The target is a cupredoxin domain-containing protein from Thalassomonas. Its site is made almost entirely of loops, with charged residues set among aromatic and other nonpolar side chains.

Target sequence: MKTITALASLGLLLLSGLASAKQVEVSIYKKKFTPQQVVIAPGDTVIWRNKEKRQYHNVWFKQFSKEEPDIFFPGETFEQRFDKEGTYPYECGPHPKMTGTVIVKAG

The starting design, a helical minibinder of 92 residues: EAELEELFKAFQKLMQKFQQMRRRMQQRGQGAAAAKAERKFELFDRAEQRMQQQYQQMRQRQGPSEEEQEFRAEMRDIMKFMQRQMQRLQQQ

This is the structural model for those sequences.
Amino acid sequence: MKTITALASLGLLLLSGLASAKQVEVSIYKKKFTPQQVVIAPGDTVIWRNKEKRQYHNVWFKQFSKEEPDIFFPGETFEQRFDKEGTYPYECGPHPKMTGTVIVKAG
Amino acid sequence: EAELEELFKAFQKLMQKFQQMRRRMQQRGQGAAAAKAERKFELFDRAEQRMQQQYQQMRQRQGPSEEEQEFRAEMRDIMKFMQRQMQRLQQQ
Repeated sequence: MKTITALASLGLLLLSGLASAKQVEVSIYKKKFTPQQVVIAPGDTVIWRNKEKRQYHNVWFKQFSKEEPDIFFPGETFEQRFDKEGTYPYECGPHPKMTGTVIVKAG
Repeated sequence: EAELEELFKAFQKLMQKFQQMRRRMQQRGQGAAAAKAERKFELFDRAEQRMQQQYQQMRQRQGPSEEEQEFRAEMRDIMKFMQRQMQRLQQQ
């Protein structure tokens, strides 16, 4: 006896396999994060790109760690995947008035 | 000028202190904490190379400029960052 459920299960798996995580870029220039606020879905990645001429920056989520992260130089990037819904404010440690926010929520 | 040269000498002294700390931590052993510290020292090496190159460029221009003022501010900012990281490493 052959069941139709096997075909339906395969089709469902194929549909879920087509969903792709996205990458969103935040530019760092003139001591600003642009865009200052990004909204993403769980599983997405944010990429910060340092577009300064000389200035060093980092991306510090103080609610996650009291330890200031490493800086990165002009032309370099920092990447962070977000798997859990929430609001994630951050700042640059050397420049605490440089702030931004990542909002993670289901579409 | 003399302000730029004095600031760069202070930066070089800070780098000497970091290299002394690096040597002491390498003598203490291995593990995750040692690997994390070494990654920070490698970051400081890259910072030193960039500061050295930019300092030589500023010396070639002679005299004060807005670009030199920006460079001095940037050097002070990186020195403060490095000092904070040094304090963190000493507490471990």

All the structures here are computer models, so every effect on binding is a prediction and none is a measurement. The binder meets the site with its second and third helices. Each trial edits the best design so far and is compared with it.

What happens when the starting design takes R to V at position 50 and R to H at position 88? Predicted binding is about the same, and neither edit is kept. Binder R50, in the second helix, lies against target F73, while R88, in the third, forms a salt bridge with target E67. Neither replacement holds a steady contact, which suggests that these arginines contribute little.

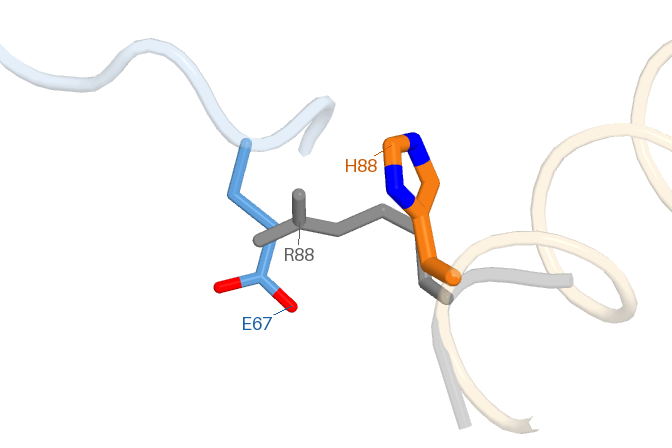
R to H at binder position 88 near target E67, with the old side chain gray, the new one orange and the target's residues blue. Each close-up shows one of several predicted models, with close polar atoms joined by dashes; only those that persist from model to model count as bonds in the text.

How does the design respond to K to N at position 40 and R to L at position 46? The predicted effect is negative, and the starting design stays. These second-helix residues form salt bridges, K40 with target D70 and R46 with target E76, and R46 also touches target F73. Neutral replacements cannot pair charges this way, but the variant has no reliable modeled placement, and neither edit can be singled out.

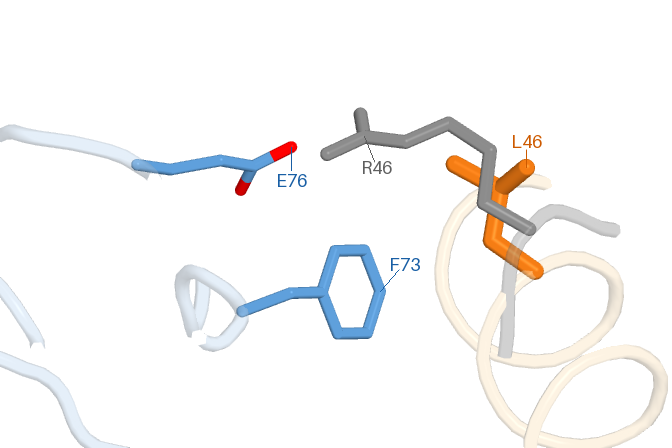
R to L at binder position 46, with target F73 and E76.

What does R to H at position 50 do alone? It leaves predicted binding essentially unchanged and is not kept. The histidine rests against target F73, as the arginine does. Elsewhere, binder E70 and E74 lose their salt bridges to target R54, at no evident net cost.

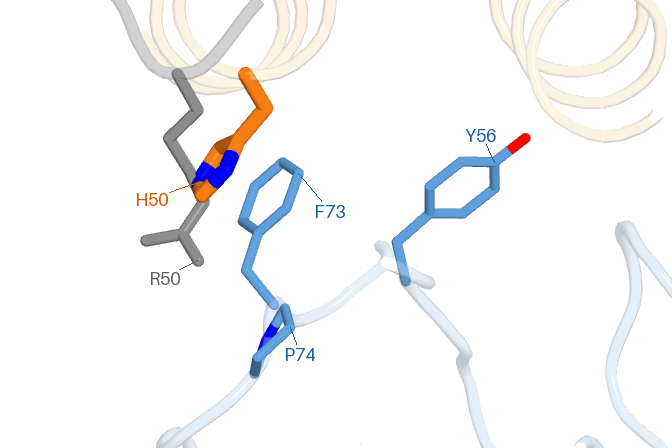
R to H at binder position 50, with target Y56, F73 and P74.

What if R to H at position 50 comes with G to I at position 63? This is a far better predicted binder, and both edits are carried forward. H50 now hydrogen-bonds to target Y56 and nestles against Y56, F73 and P74. Binder E74 gains a hydrogen bond to the Y56 backbone and binder M58 meets target R54, although the same two salt bridges to R54 are lost.

Position 63, in a binder loop, has no steady target contact before or after. Since histidine alone makes no difference, the gain needs the isoleucine, possibly in partnership with H50. Replacing a flexible glycine may settle how the helices sit, though the contacts do not establish this.

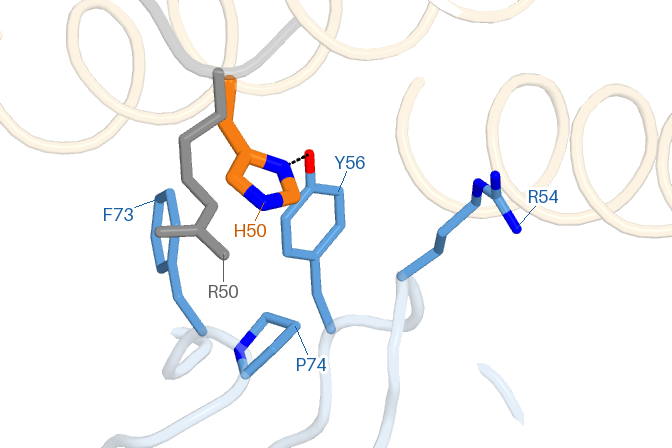
R to H at binder position 50, with target R54, Y56, F73 and P74.

What follows from E to Q at position 74? The edit is predicted to destabilize the complex greatly and is dropped. Binder E74, in the third helix, hydrogen-bonds to target H95 and the backbone of target Y56. Glutamine bonds to the backbone of target R54 instead, and binder H50 loses its hold on Y56 and P74. A carboxylate accepts hydrogen bonds at both oxygens, whereas an amide swaps one for a donor, which probably suits these partners less well.

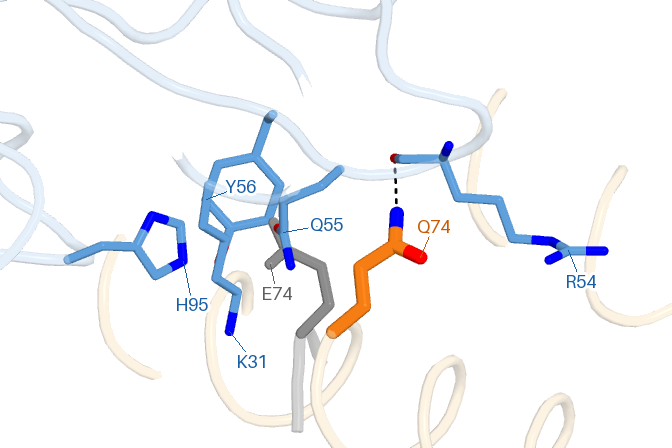
E to Q at binder position 74, with target R54, Q55, Y56 and H95.

How do M to E at position 58 and R to S at position 84 fare? Together they make a much poorer predicted binder, so both are discarded. Binder E58 turns the methionine's contact with target R54 into a salt bridge, but binder E67 loses its own bridge to that arginine. S84 is too short to reach target E68, the charge partner of R84. Binder H50 and E74 also lose their hydrogen bonds to target Y56. The new charge pair may merely displace an old one, though either edit could cause the decline.

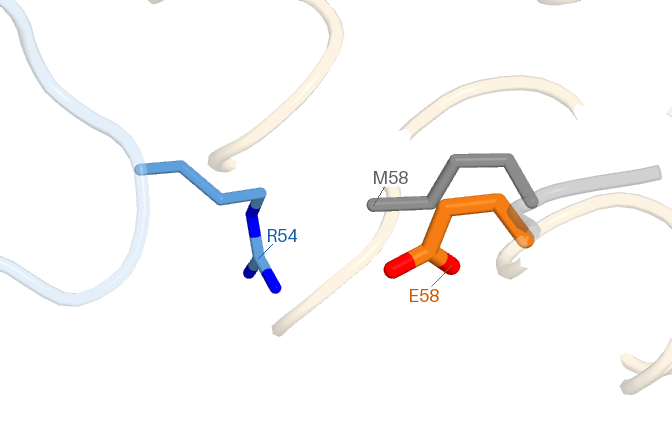
M to E at binder position 58, with target R54.

What comes of R to V at position 46 with I to M at position 78? The predicted effect is strongly negative, and neither is retained. Binder V46 still touches target F73 but gives up the salt bridge to target E76. M78, in the third helix, extends the isoleucine's contact with target Y56 to I71 and F73 and adds a backbone hydrogen bond. Meanwhile binder H50 comes away from Y56, and L43 from F73. The lost charge pair or crowding by methionine could each be responsible.

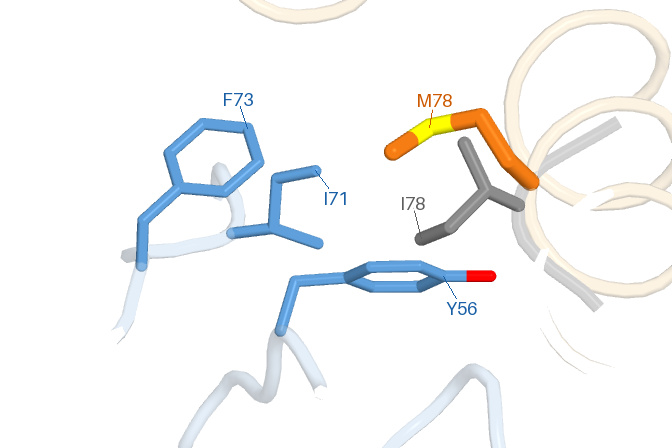
I to M at binder position 78, with target Y56, I71 and F73.

What is the effect of A to L at position 47? It is predicted to stabilize the complex, and this variant becomes the best design so far. The alanine, in the second helix, only grazes target Y56 and F73, whereas leucine sits against Y56 and I71. The larger nonpolar side chain probably fills spare room there. Elsewhere, binder I78 reaches target P94, binder Q57 hydrogen-bonds to target R54, and binder R84 bonds to the backbone of target G93.

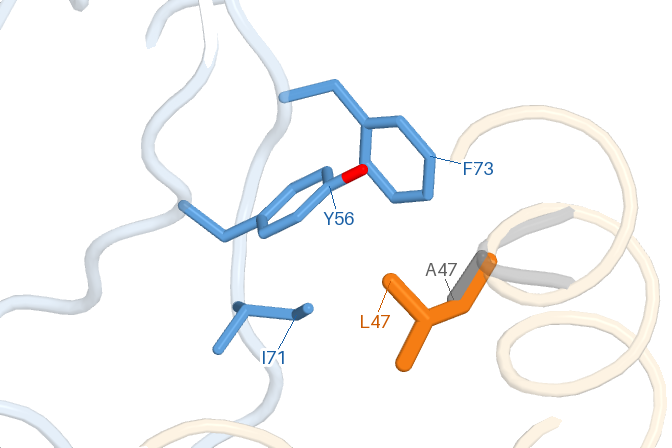
A to L at binder position 47, with target Y56, I71 and F73.

Where do L to I at position 43 and R to F at position 88 lead? Predicted binding holds level, and the edits are set aside. Binder L43 touches target D70, I71 and F73, while isoleucine, branched closer to the backbone, reaches only D70. F88 lies against target E67 as the arginine does. New contacts, including binder I78 with target I71, may offset the losses.

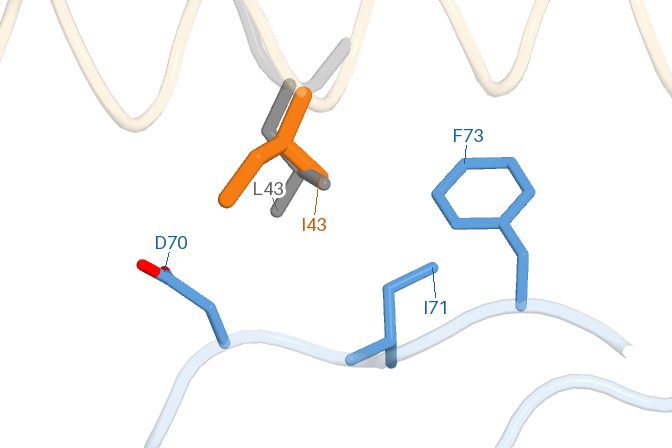
L to I at binder position 43, with target D70, I71 and F73.

What about Q to Y at position 54 together with E to Q at position 74? The result is a poorer predicted binder, which is not kept. Binder Y54 stays against target R54 but lacks the glutamine's hydrogen bond to it. Binder Q74 again trades the bonds to target H95 and the Y56 backbone for one to the R54 backbone. That edit could account for the decline, leaving the tyrosine's part unclear.

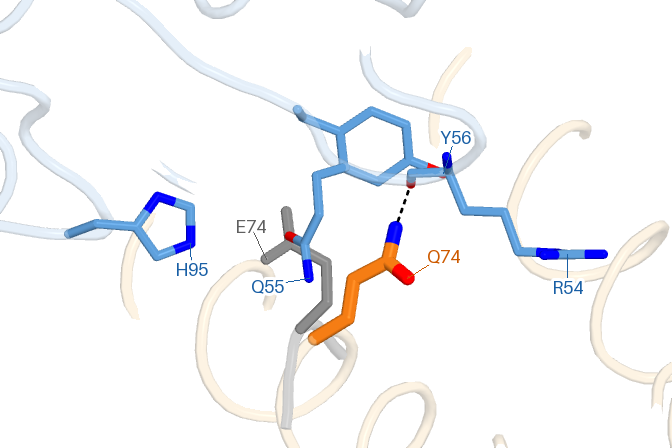
E to Q at binder position 74, with target R54, Q55, Y56 and H95.

What does A to R at position 35 change? The predicted effect is neutral, and alanine stays. Neither side chain at this second-helix position makes steady contact with the target, so the added charge apparently finds no partner.

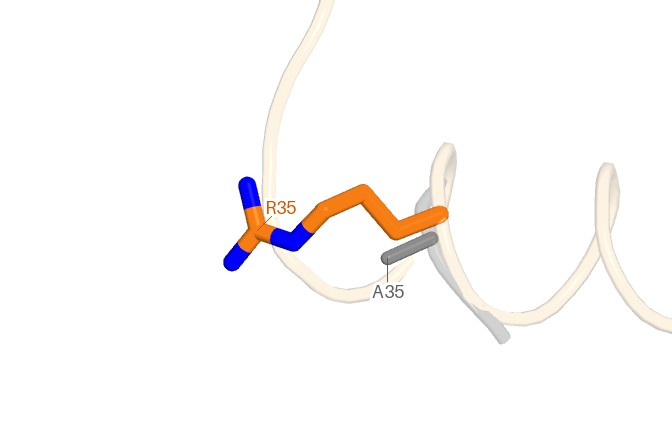
A to R at binder position 35, with no target residue close enough to show.

How does E to Q at position 74 fare alone, now that L47 is present? The predicted effect is negative, so glutamate remains. Binder Q74 shifts to the backbone of target R54 and loses target Y56 and H95. Binder D77 picks up a hydrogen bond to H95, apparently without making up the loss. The recurring shift suggests that the carboxylate holds this helix in position.

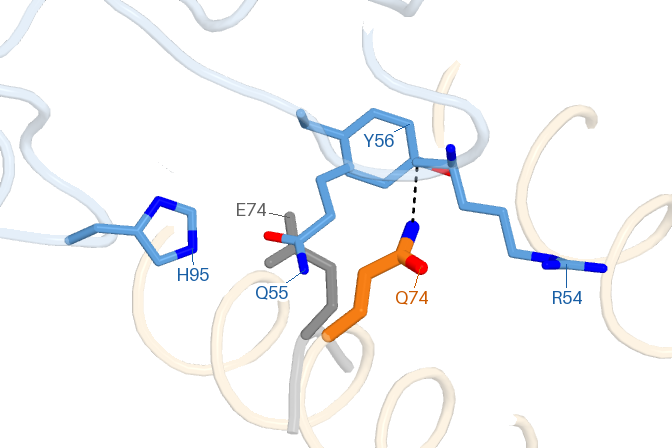
E to Q at binder position 74, with target R54, Q55, Y56 and H95.

What results from M to Y at position 58? The variant is a comparable predicted binder and is not adopted. Tyrosine gives up the methionine's contact with target R54, and binder Q54 and Q57 lose their hydrogen bonds to that arginine. These second-helix contacts therefore seem dispensable.

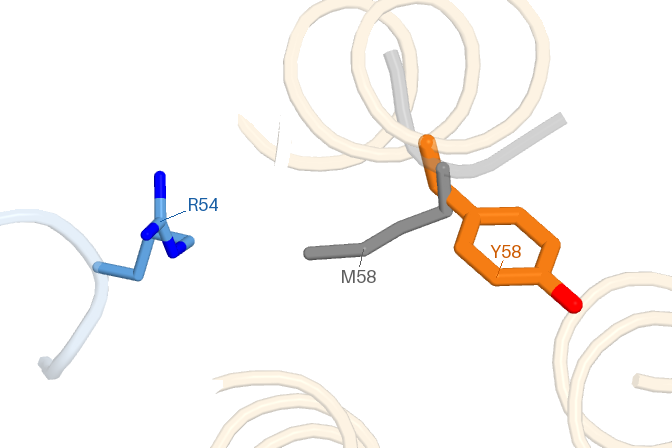
M to Y at binder position 58, with target R54.

What happens with L to Q at position 47 and Q to K at position 85? The pair is predicted to destabilize the complex severely and is dropped. Binder Q47 keeps the leucine's neighbors, target Y56 and I71, and adds F73 and a backbone hydrogen bond. K85, in the third helix, bonds to the backbone of target E68, which the glutamine only brushes. However, binder H50 loses target P74, and binder M51 loses Y56. Burying a polar amide among nonpolar groups is a plausible cost, although the lysine may share responsibility.

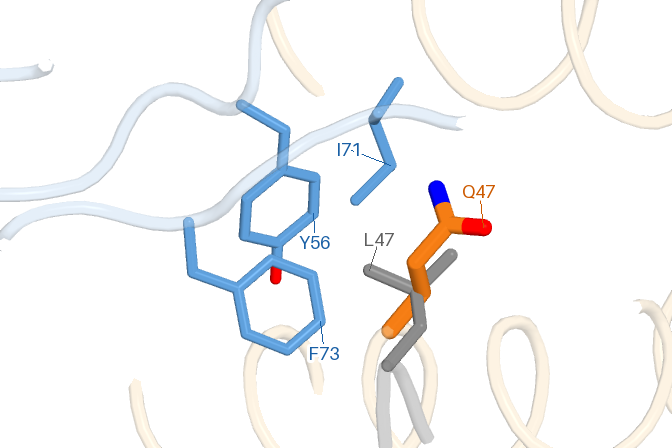
L to Q at binder position 47, with target Y56, I71 and F73.

What does M to L at position 21 bring? Predicted binding shows no real change, and methionine is retained. The position lies in the first helix, where neither residue steadily contacts the target, and one nonpolar side chain probably stands in for the other.

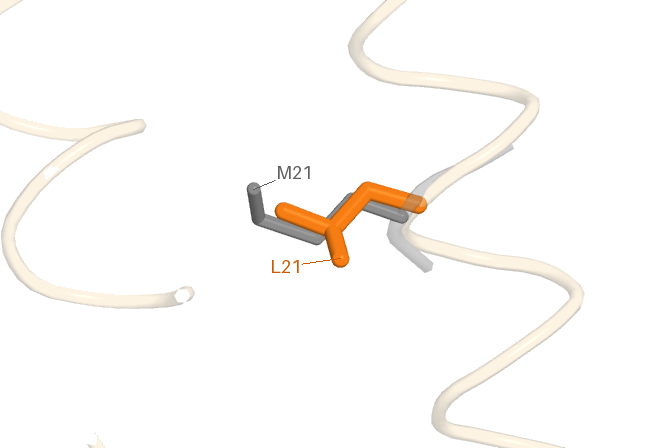
M to L at binder position 21, with no target residue near enough to draw.

How does the complex take R to K at position 46 with I to P at position 78? The predicted effect is sharply negative, and both edits are discarded. Binder R46 contacts target F73 and E76, and I78 contacts target Y56 and P94, but the variant's placement is too uncertain to assign new contacts. Lysine preserves the charge, while proline removes a backbone hydrogen-bond donor and tends to kink helices. Proline is thus the likelier cause, though it is not tested alone.

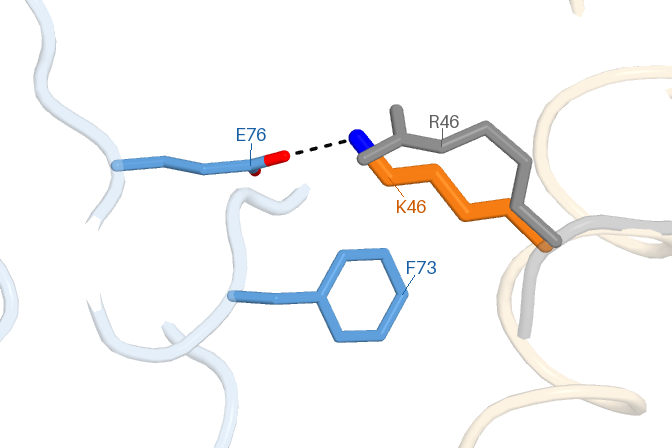
R to K at binder position 46, with target F73 and E76.

What is the outcome of K to L at position 40? The complex is predicted to be about as stable, and lysine stays. Binder L40 hardly reaches target D70, but neighboring binder R39 takes over the salt bridge, which may explain the tolerance. In hindsight, this points toward position 46 in the second trial, although asparagine at 40 need not behave like leucine.

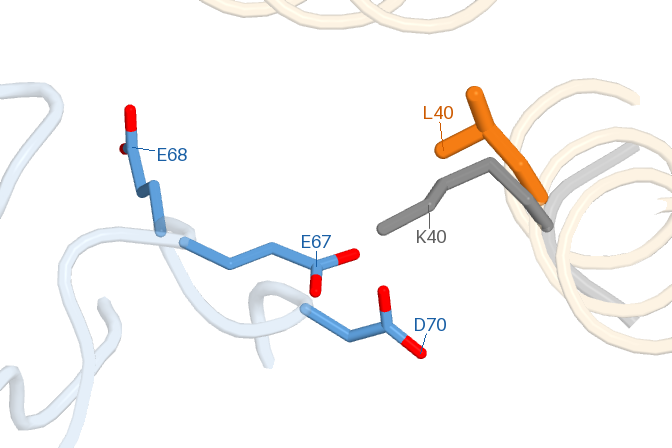
K to L at binder position 40, with target E67, E68 and D70.

What do R to N at position 46 and F to E at position 81 produce? They give a far poorer predicted binder and are not kept. Binder F81, in the third helix, rests against target E68, I71 and P94, so glutamate would put a negative charge near nonpolar groups and another acid. N46 cannot form the arginine's salt bridge to target E76. Both explanations are inferences, since the variant has no dependable modeled position on the target.

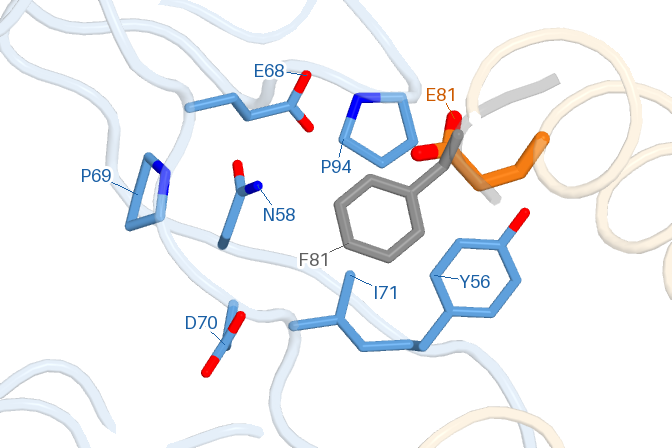
F to E at binder position 81, with target Y56, E68, D70, I71 and P94.

The best design overall carries A to L at position 47, R to H at position 50 and G to I at position 63. It is a far better predicted binder than the start, with a confidently modeled interface.

Its sequence: EAELEELFKAFQKLMQKFQQMRRRMQQRGQGAAAAKAERKFELFDRLEQHMQQQYQQMRQRQIPSEEEQEFRAEMRDIMKFMQRQMQRLQQQ

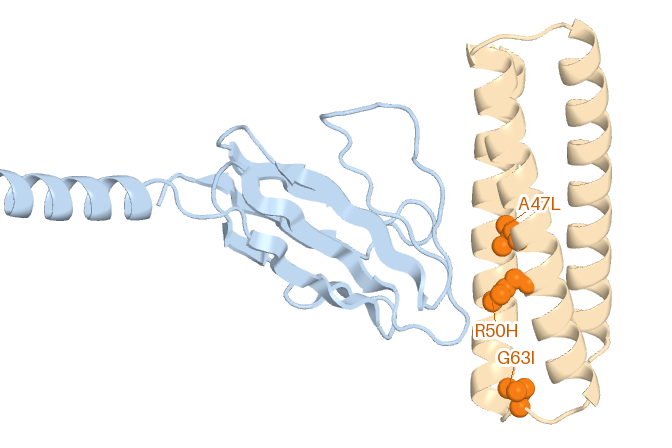
The whole final complex, with the target pale blue, the binder pale orange and side chains that differ from the start as orange spheres.

For this target, the predictions favor nonpolar cover over Y56, I71, F73 and P94, supplied by binder L43, L47, M51, I78 and F81. Of these, only leucine at 47 is shown to help by a single edit. They also favor binder H50 against target Y56, F73 and P74, in the company of I63 in the loop. Binder position 74 is best left as glutamate, accepting hydrogen bonds from target H95 and the Y56 backbone.

Around this center, binder R46 and R84 pair with target E76 and E68, and binder E67 with target K53 and R54. Both arginines look worth keeping, although they are only ever replaced alongside another edit. Binder positions 21, 35, 40 and 88 appear more forgiving. The predictions argue against glutamine at 74 and, less conclusively, against polar or charged side chains at 47 and 81, glutamate at 58, and methionine or proline at 78. Added contacts are no guarantee of better predicted binding, especially when they disturb the arrangement around target Y56.